Antibody Fv designs against immunity protein 8

The binder covered a patch of strands and neighbouring loops on immunity protein 8 of a polymorphic toxin system from Actinomycetes, where hydrophobic side chains lay among arginines and acidic residues. The target sequence may represent one domain of the protein.

Target: MRAAIRWLGSLDVDDMDSWRPKEESWSVGIRLLAGPLEEPGEESFDITVCSTAWIDELIARDGIWNGRHHLIVDGFNWQRIRSYIVGHVNACQGPTWSEVAEQLSRLGYWEFENYQP

Starting Fv: VH: EVQLQQSGAELVKPGASVKLSCTASGFTNNNYMMHWVKQRPEQGLEWIGRINIDLLFTKYDPKFQGKATITADTSSNTAYLQLSSLTSEDTAVYYCARKFRFSYWGQGTTLTVSS VL: DIVLTQSQKFMSTSVGDRVSVTCKASQNVRSKLAWYQQKPGQSPKALIYSASNRYSGVPDRFTGSGSGTDFTLTISNVQSEDLAEYFCQQLLRSPDTFGGGTKLEIK

Modelled complex:
């Protein structure tokens, strides 16, 4: 089983192609909606794309920052960021959707991460 | 310049079906998410579901599965809400909203279900 | 489902006052919280996204704050045109639920 992208965009930014950060320290929230390639379904995986300066600020504030679900980049380039995310999604495969979604959760915060029936 | 135009008010009998429409114009980006929202005075705003107008994938609140069917015509940038087996509980104003974060709202369509 | 509770259904105030509309989520929604204004006879209008960001054209007297489970929409220097119902909404997880609304009445 493989994943297909249902939507990839931001809740923070309306036009990702034209957006540019105003400062060296910045972050942008990305939402990946993905589901099984051959079946209906859609689940969310949220990614924080950010600069090194933004991570430096968090470390200065908190001492240690767990970088889970962060994509740290040397400059905002939507096409490069999109290609990286698409490449990761296309590399995910497994016998069940839960196994595919677990692989996707390594990149973004899965809405069912820590879900217990 | 950005606009969501909804279809006109409907008066229908119990047990019938109805199909409401929402046409988007003036949008220049690839954000194709369209939502449907139900409003009754004492029940507030209820999210029915959404559709990606380009890819035609839908997501529903489980409470509306079997009641609501969301479809779209990508070429006309129009989303539809079909409501089946109408009862008095379906009497409401129905809104469409555009973009993932509901940035733009249509004018609303009043549906009255009356025997 | 994530339940949003707006504990006050009605609030009454005067022009020039400062009022706060609250919204409590049943689960942590991080900053994925929006606010809408609906004037009588009109469709909802988007005010705030991501807890604290104003949409273009929204007056500075509207301020969103909070994160996690407790959120506030503050209206400073209330004007007569602020007579409306105010709704919160979460966008963390579908269904994209709304609060029950708070009607602001202005004397």
């Amino acid at each position: 089983m493989r994943a297909a992208i249902r939507w990839l965009g931001s809740l923070d930014v309306d036009d990702m192609d034209s957006w540019r950060p105003k400062e060296e320290s910045w972050s942008v929230g990305i939402r990946l909606l993905a589901g099984p390639l051959e079946e209906p379904g859609e689940e969310s995986f949220d990614i924080t794309v950010c600069s090194t300066a933004w991570i430096d600020e968090l470390i200065a504030r908190d001492g240690i920052w767990n970088g889970r679900h962060h994509l740290i980049v040397d400059g905002f380039n939507w096409q490069r960021i999109r290609s990286y995310i698409v490449g990761h999604v296309n590399a995910c495969q497994g016998p069940t959707w839960s196994e595919v979604a677990e692989q996707l959760s390594r990149l973004g915060y899965w809405e069912f991460e820590n879900y217990q029936p | 310049e950005v606009q969501l135009q909804q279809s006109g008010a409907e008066l229908v009998k119990p047990g019938a079906s109805v199909k409401l429409s929402c046409t988007a114009s003036g949008f220049t980006n690839n954000n194709y998410m369209m939502h449907w929202v139900k409003q009754r005075p004492e029940q507030g705003l209820e999210w029915i579901g959404r559709i990606n107008i380009d890819l035609l994938f839908t997501k529903y609140d489980p409470k509306f599965q079997g009641k609501a069917t969301i479809t779209a015509d990508t070429s006309s940038n129009t989303a539809y809400l079909q409501l089946s087996s109408l009862t008095s509980e379906d009497t409401a104003v129905y809104y469409c909203a555009r973009k993932f974060r509901f940035s733009y709202w249509g004018q609303g369509t009043t549906l009255t279900v009356s025997s | 489902d994530i339940v949003l509770t707006q504990s006050q259904k009605f609030m009454s105030t005067s022009v020039g006052d400062r009022v706060s509309v609250t919204c409590k989520a049943s689960q942590n929604v991080r900053s994925k919280l929006a606010w809408y204004q609906q004037k009588p006879g009109q469709s909802p209008k988007a005010l705030i996204y991501s807890a604290s960001n104003r949409y273009s054209g929204v007056p500075d007297r509207f301020t969103g704050s909070g994160s996690g489970t407790d959120f506030t929409l503050t209206i400073s220097n209330v004007q007569s045109e602020d007579l409306a119902e105010y709704f919160c909404q979460q966008l963390l997880r579908s269904p994209d639920t709304f609060g029950g609304g708070t009607k602001l009445e202005i004397k």

All structures came from computer models, and each effect on binding was predicted from them rather than measured. Binder residues carry HC (heavy chain) or LC (light chain), and unprefixed residues are the target's. Numbering is sequential along each chain.

Initially, the HC loops covered W7, L11 and L33, lay against R6, and formed salt bridges from HC R50 to E42 and HC R101 to D14. The LC reached L11, D12, R31 and E111. Each design was compared with the template, the best sequence up to that point.

1. HC F57Y with HC F100I gave stronger predicted binding. In CDR-H2, the tyrosine kept the phenylalanine's contact with R6, added one with E42 and hydrogen-bonded to the G41 backbone. In CDR-H3, the smaller isoleucine held W7 and L11 but gave up R31 and L33. LC R93 also gained a hydrogen bond to the E111 backbone. The new hydroxyl plausibly helped, though neither substitution was isolated. Both entered the template.

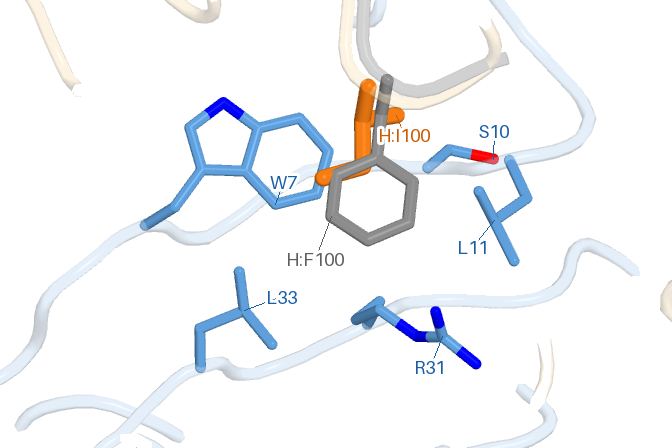
HC F100I beside W7, L11, R31 and L33, with the old side chain gray, the new one orange and target residues blue. Throughout, dashed lines are the polar contacts of just the one model drawn; the description keeps to bonds found in a majority of the models.

2. HC N31L with HC K99V had a negative predicted effect. The asparagine in CDR-H1 had only grazed W7, and the lysine in CDR-H3 had only grazed D14. Neither hydrophobic replacement kept a stable contact with the target. Such marginal losses did not readily explain the decline, and the template was retained.

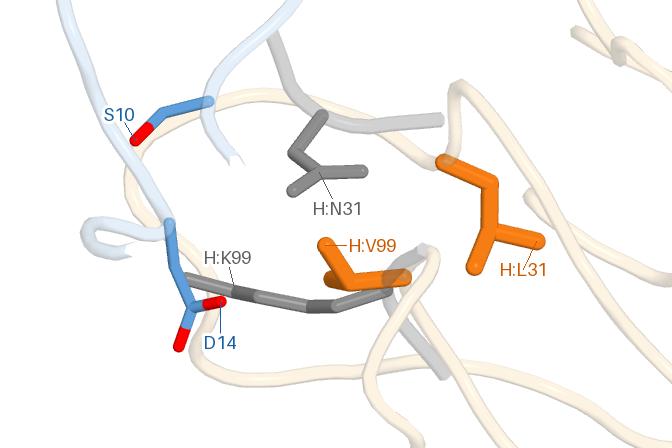
HC N31L and HC K99V near S10 and D14, with the old binder overlaid on the new pose.

3. HC I100Y left predicted binding about the same. The tyrosine kept W7 and L11, extended to R31 and L33, and hydrogen-bonded to R31. The site accommodated an aromatic ring, but the wider reach brought no evident advantage, so the isoleucine stayed.

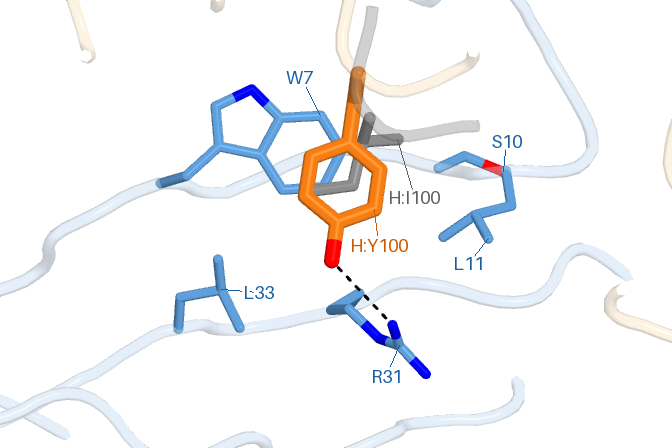
HC I100Y among W7, L11, R31 and L33.

4. With HC I100L, the predicted effect was neutral. Leucine also added R31 and L33 to the contacts with W7 and L11. The similar results for isoleucine, leucine and tyrosine suggested that covering W7 and L11, as each did, was what mattered here. The template kept isoleucine.

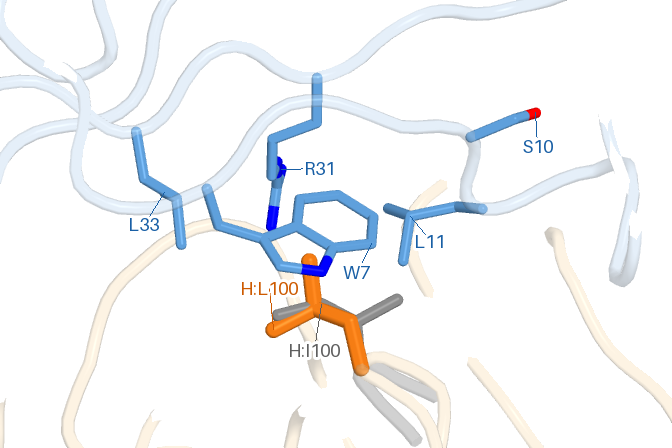
HC I100L among W7, L11, R31 and L33.

5. HC L55P with LC R93P made no appreciable difference to predicted binding. The CDR-H2 proline lay against R6 as the leucine had. The CDR-L3 proline lost the arginine's hydrogen bond to the E111 backbone and most of its packing against E111 and F112, while LC S50 lost its bond to D12. New links may have compensated: LC R30 reached D46 and the W110 backbone, and HC N31 reached the L8 backbone. Neither proline was kept.

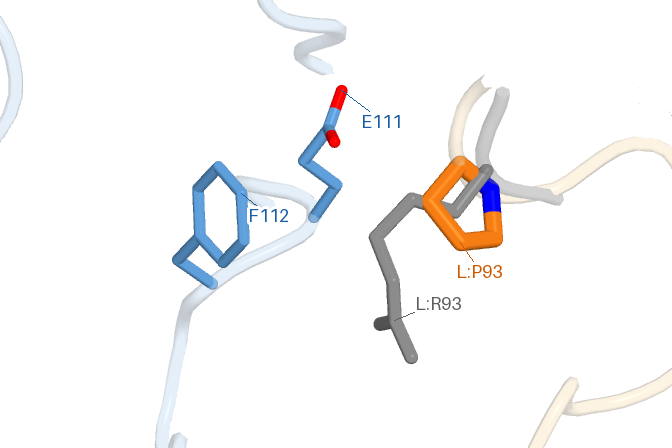
LC R93P beside E111 and F112.

6. Predicted binding was essentially unchanged by LC K32H. This CDR-L1 position traded the lysine's packing against L11 for a histidine hydrogen bond to D46, and HC R101 lost a bond to the D12 backbone. The gains and losses apparently balanced, and the lysine remained.

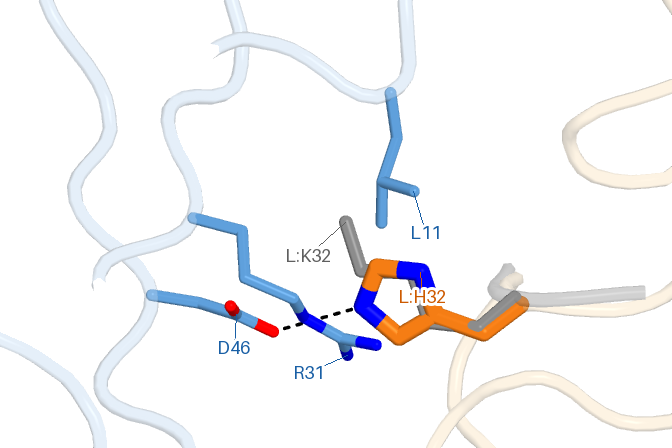
LC K32H near L11, R31 and D46.

7. LC K32E with LC L92K had a neutral predicted effect. The glutamate only brushed L11 and R31, giving up the firmer L11 contact. In CDR-L3, the new lysine rested against Y109, where the leucine had made only glancing contact with R31, S44, Y109 and E111. Charge reversal at LC position 32 was tolerated in this pairing, but neither substitution was adopted.

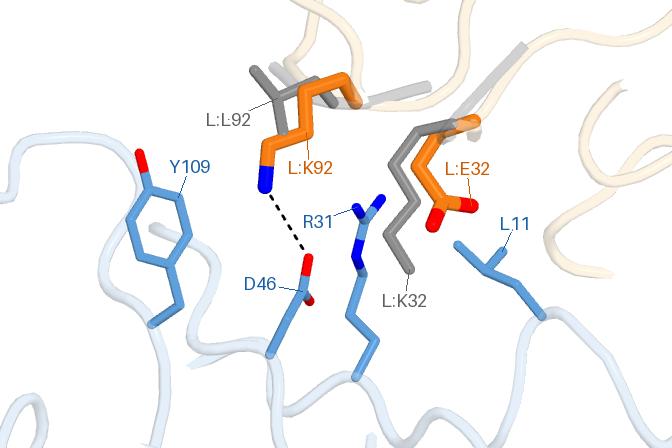
LC L92K and LC K32E with L11, R31, D46 and Y109.

8. LC K32D with LC R93E made predicted binding much weaker. The aspartate exchanged L11 packing for a salt bridge to R31, but also sat close to D46. The glutamate lost the arginine's interactions with E111 and F112 and put its own negative charge near E111. HC R101 lost its bond to the D12 backbone, although HC K99 gained a salt bridge to D14. Since designs 5 and 7 had tolerated replacing these same basic residues, repulsion from D46, E111 or both was the likelier cause. The pair was discarded.

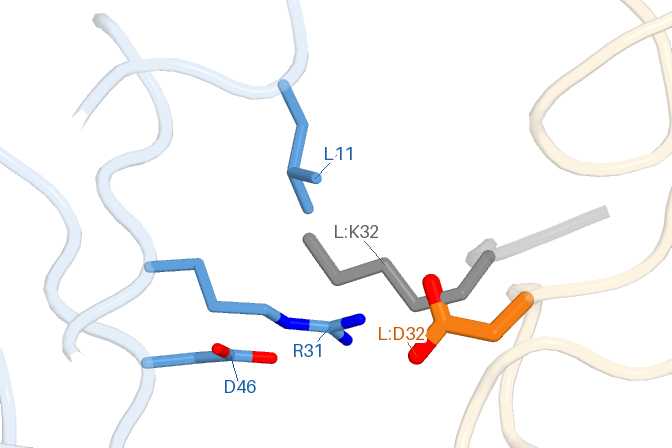
LC K32D with L11, R31 and D46.

9. HC K99Y produced no clear change in predicted binding. The lysine's faint contact with D14 disappeared, and the tyrosine found no lasting partner on the target. Elsewhere, HC N31 bonded to the L8 backbone and HC M33 reached L33, while LC S50 lost its bond to D12. The lysine looked dispensable, so design 2 had more likely suffered from valine in particular or from HC N31L. The template stood.

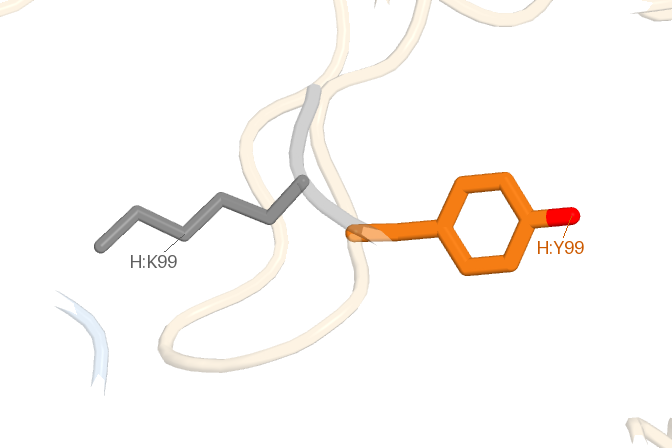
HC K99Y, with the old binder overlaid on the new pose and no target residue close enough to be drawn.

10. HC M33I had a positive predicted effect. Both side chains at this CDR-H1 position packed against W7, so the contacts alone did not account for the gain. A branched, less flexible side chain may have suited the flat indole ring better than methionine did. The isoleucine was carried forward.

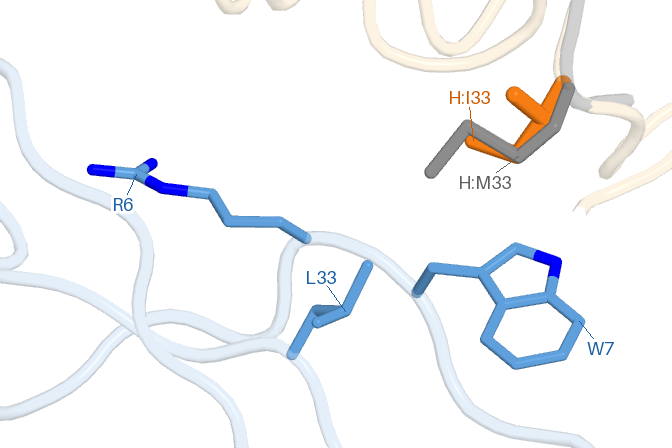
HC M33I beside R6, W7 and L33.

11. Predicted binding was stronger with LC L92F. The backbone at this position kept its hydrogen bond to R31, while the ring settled against Y109 and E111, and neighbouring LC R93 gained contact with Y115. The broader aromatic side chain probably filled this edge of the site better than leucine had. It joined the template.

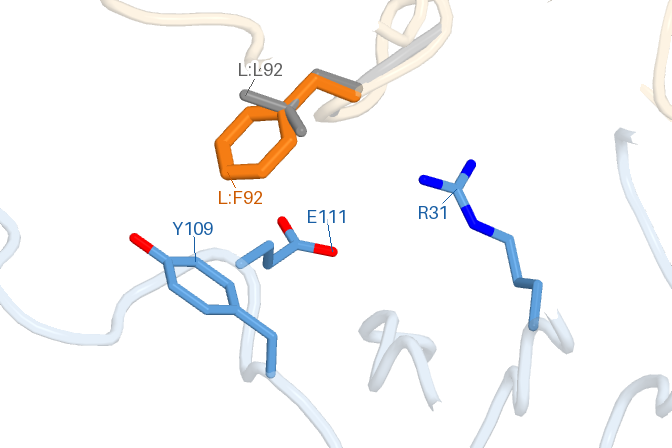
LC L92F with R31, Y109 and E111.

12. For HC L55R with HC S103D, the predicted effect was negative. The arginine still lay against R6, though it brought a positive charge to a basic neighbour. In CDR-H3, the aspartate replaced the serine's hydrogen bond to D14 with a close approach of like charges. HC K99 gained a salt bridge to D14, evidently too little to compensate. The acidic pairing was the more visible problem, but either substitution could have contributed, and both were dropped.

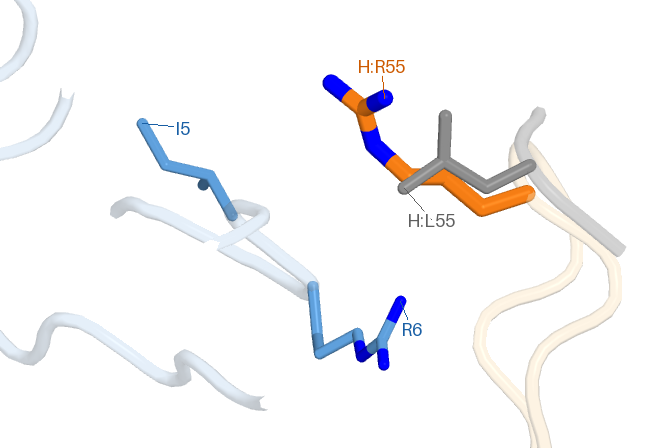
HC L55R near I5 and R6.

13. HC K59S left predicted binding at about the template's level. The CDR-H2 lysine had lain along E42 and hydrogen-bonded to its backbone. Serine made its own hydrogen bond to E42, although neither it nor HC Y57 now packed against that residue. A short polar group seemed sufficient, but the lysine was retained.

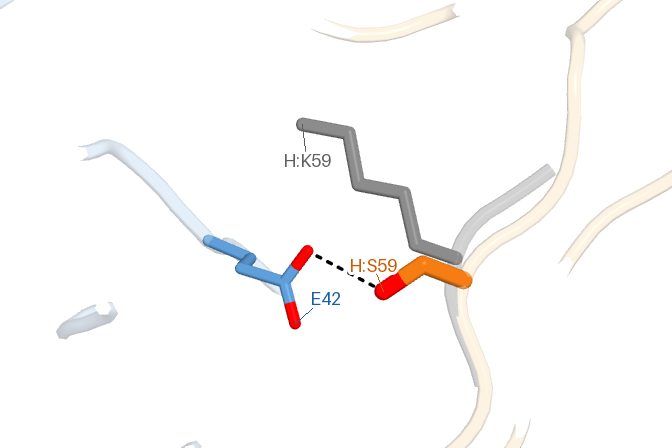
HC K59S beside E42.

14. HC N30S with HC N52G weakened predicted binding. The CDR-H1 asparagine had been only marginally in contact with D17, whereas the CDR-H2 asparagine had hydrogen-bonded to the R6 backbone. Neither replacement engaged the target consistently. Glycine may have cost contact with the strand or loosened the loop, though its effect was not separated from the serine's. Both asparagines stayed.

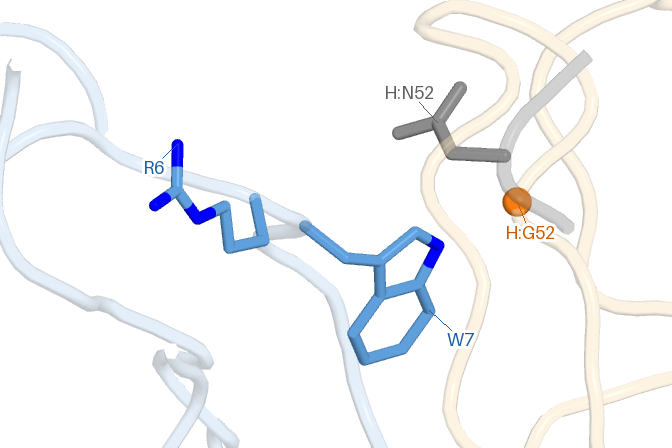
HC N52G near R6 and W7.

15. The predicted effect of HC Y104L was negligible. The tyrosine, at the end of CDR-H3, had just skimmed D14, and the leucine made no persistent contact. The position appeared peripheral, and the template was left alone.

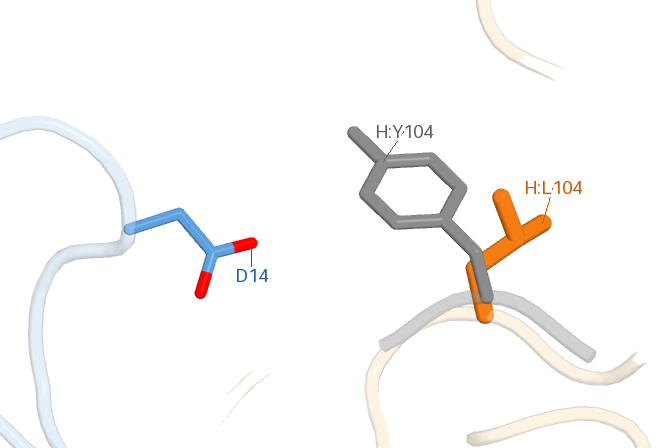
HC Y104L near D14.

16. HC I33V with HC K59R gave predicted binding similar to the template's. Valine still lay against W7, consistent with a branched side chain suiting that spot. Arginine preserved the lysine's interactions with E42 and added a salt bridge, while HC N31 gained contact with W7 and hydrogen bonds to it and the L8 backbone. These additions yielded no net benefit, and neither substitution was kept.

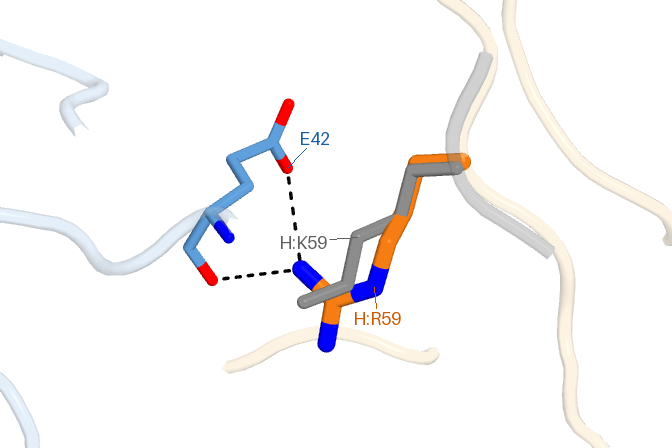
HC K59R beside E42.

17. HC N52S with HC K99G had little predicted effect. Serine lost the hydrogen bond to the R6 backbone and kept only slight contact with R6. Glycine removed the packing and backbone hydrogen bond that the lysine made with D14 in this template. LC F92 lost its backbone bond to R31, while HC R101 gained packing against D12. The HC N52 hydrogen bond thus seemed dispensable, making its loss alone an unlikely explanation for design 14. The template was unchanged.

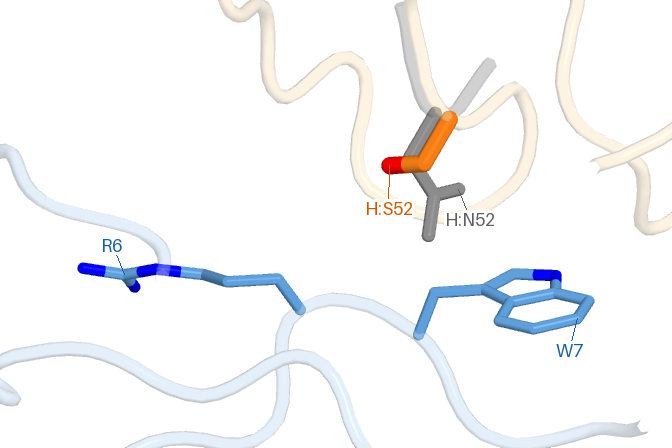
HC N52S near R6 and W7.

Design 11 was the best overall, carrying HC M33I, HC F57Y, HC F100I and LC L92F. Its predicted binding was much stronger than that of the starting Fv, and its interface was modelled with confidence.

Final Fv: VH: EVQLQQSGAELVKPGASVKLSCTASGFTNNNYIMHWVKQRPEQGLEWIGRINIDLLYTKYDPKFQGKATITADTSSNTAYLQLSSLTSEDTAVYYCARKIRFSYWGQGTTLTVSS VL: DIVLTQSQKFMSTSVGDRVSVTCKASQNVRSKLAWYQQKPGQSPKALIYSASNRYSGVPDRFTGSGSGTDFTLTISNVQSEDLAEYFCQQLFRSPDTFGGGTKLEIK

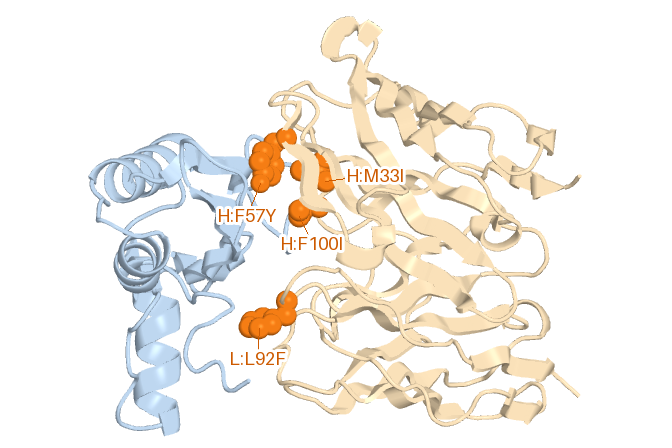
The whole final complex, with the target pale blue, the binder pale orange and side chains that differ from the start as orange spheres.

The predictions favored hydrophobic cover over W7 and L11, with a branched side chain at HC 33 and isoleucine, leucine or tyrosine at HC 100. They also favored phenylalanine at LC 92 against Y109 and E111 and, less certainly, tyrosine at HC 57 beside R6, G41 and E42. Around this core, HC R50 paired with E42, HC R101 and HC S103 engaged D14, and LC Y49 and LC S50 met D12, although only HC S103 among these was varied. HC 59 accepted lysine, serine or arginine, and extra contacts there or at HC 100 brought no predicted gain.

The main thing to avoid, on these predictions, was a carboxylate close to D46, E111 or D14, as in the paired substitutions that placed one at LC 32, LC 93 or HC 103. Arginine at HC 55, glycine at HC 52, serine at HC 30, leucine at HC 31 and valine at HC 99 also warranted caution, though each appeared only as half of an unfavorable pair.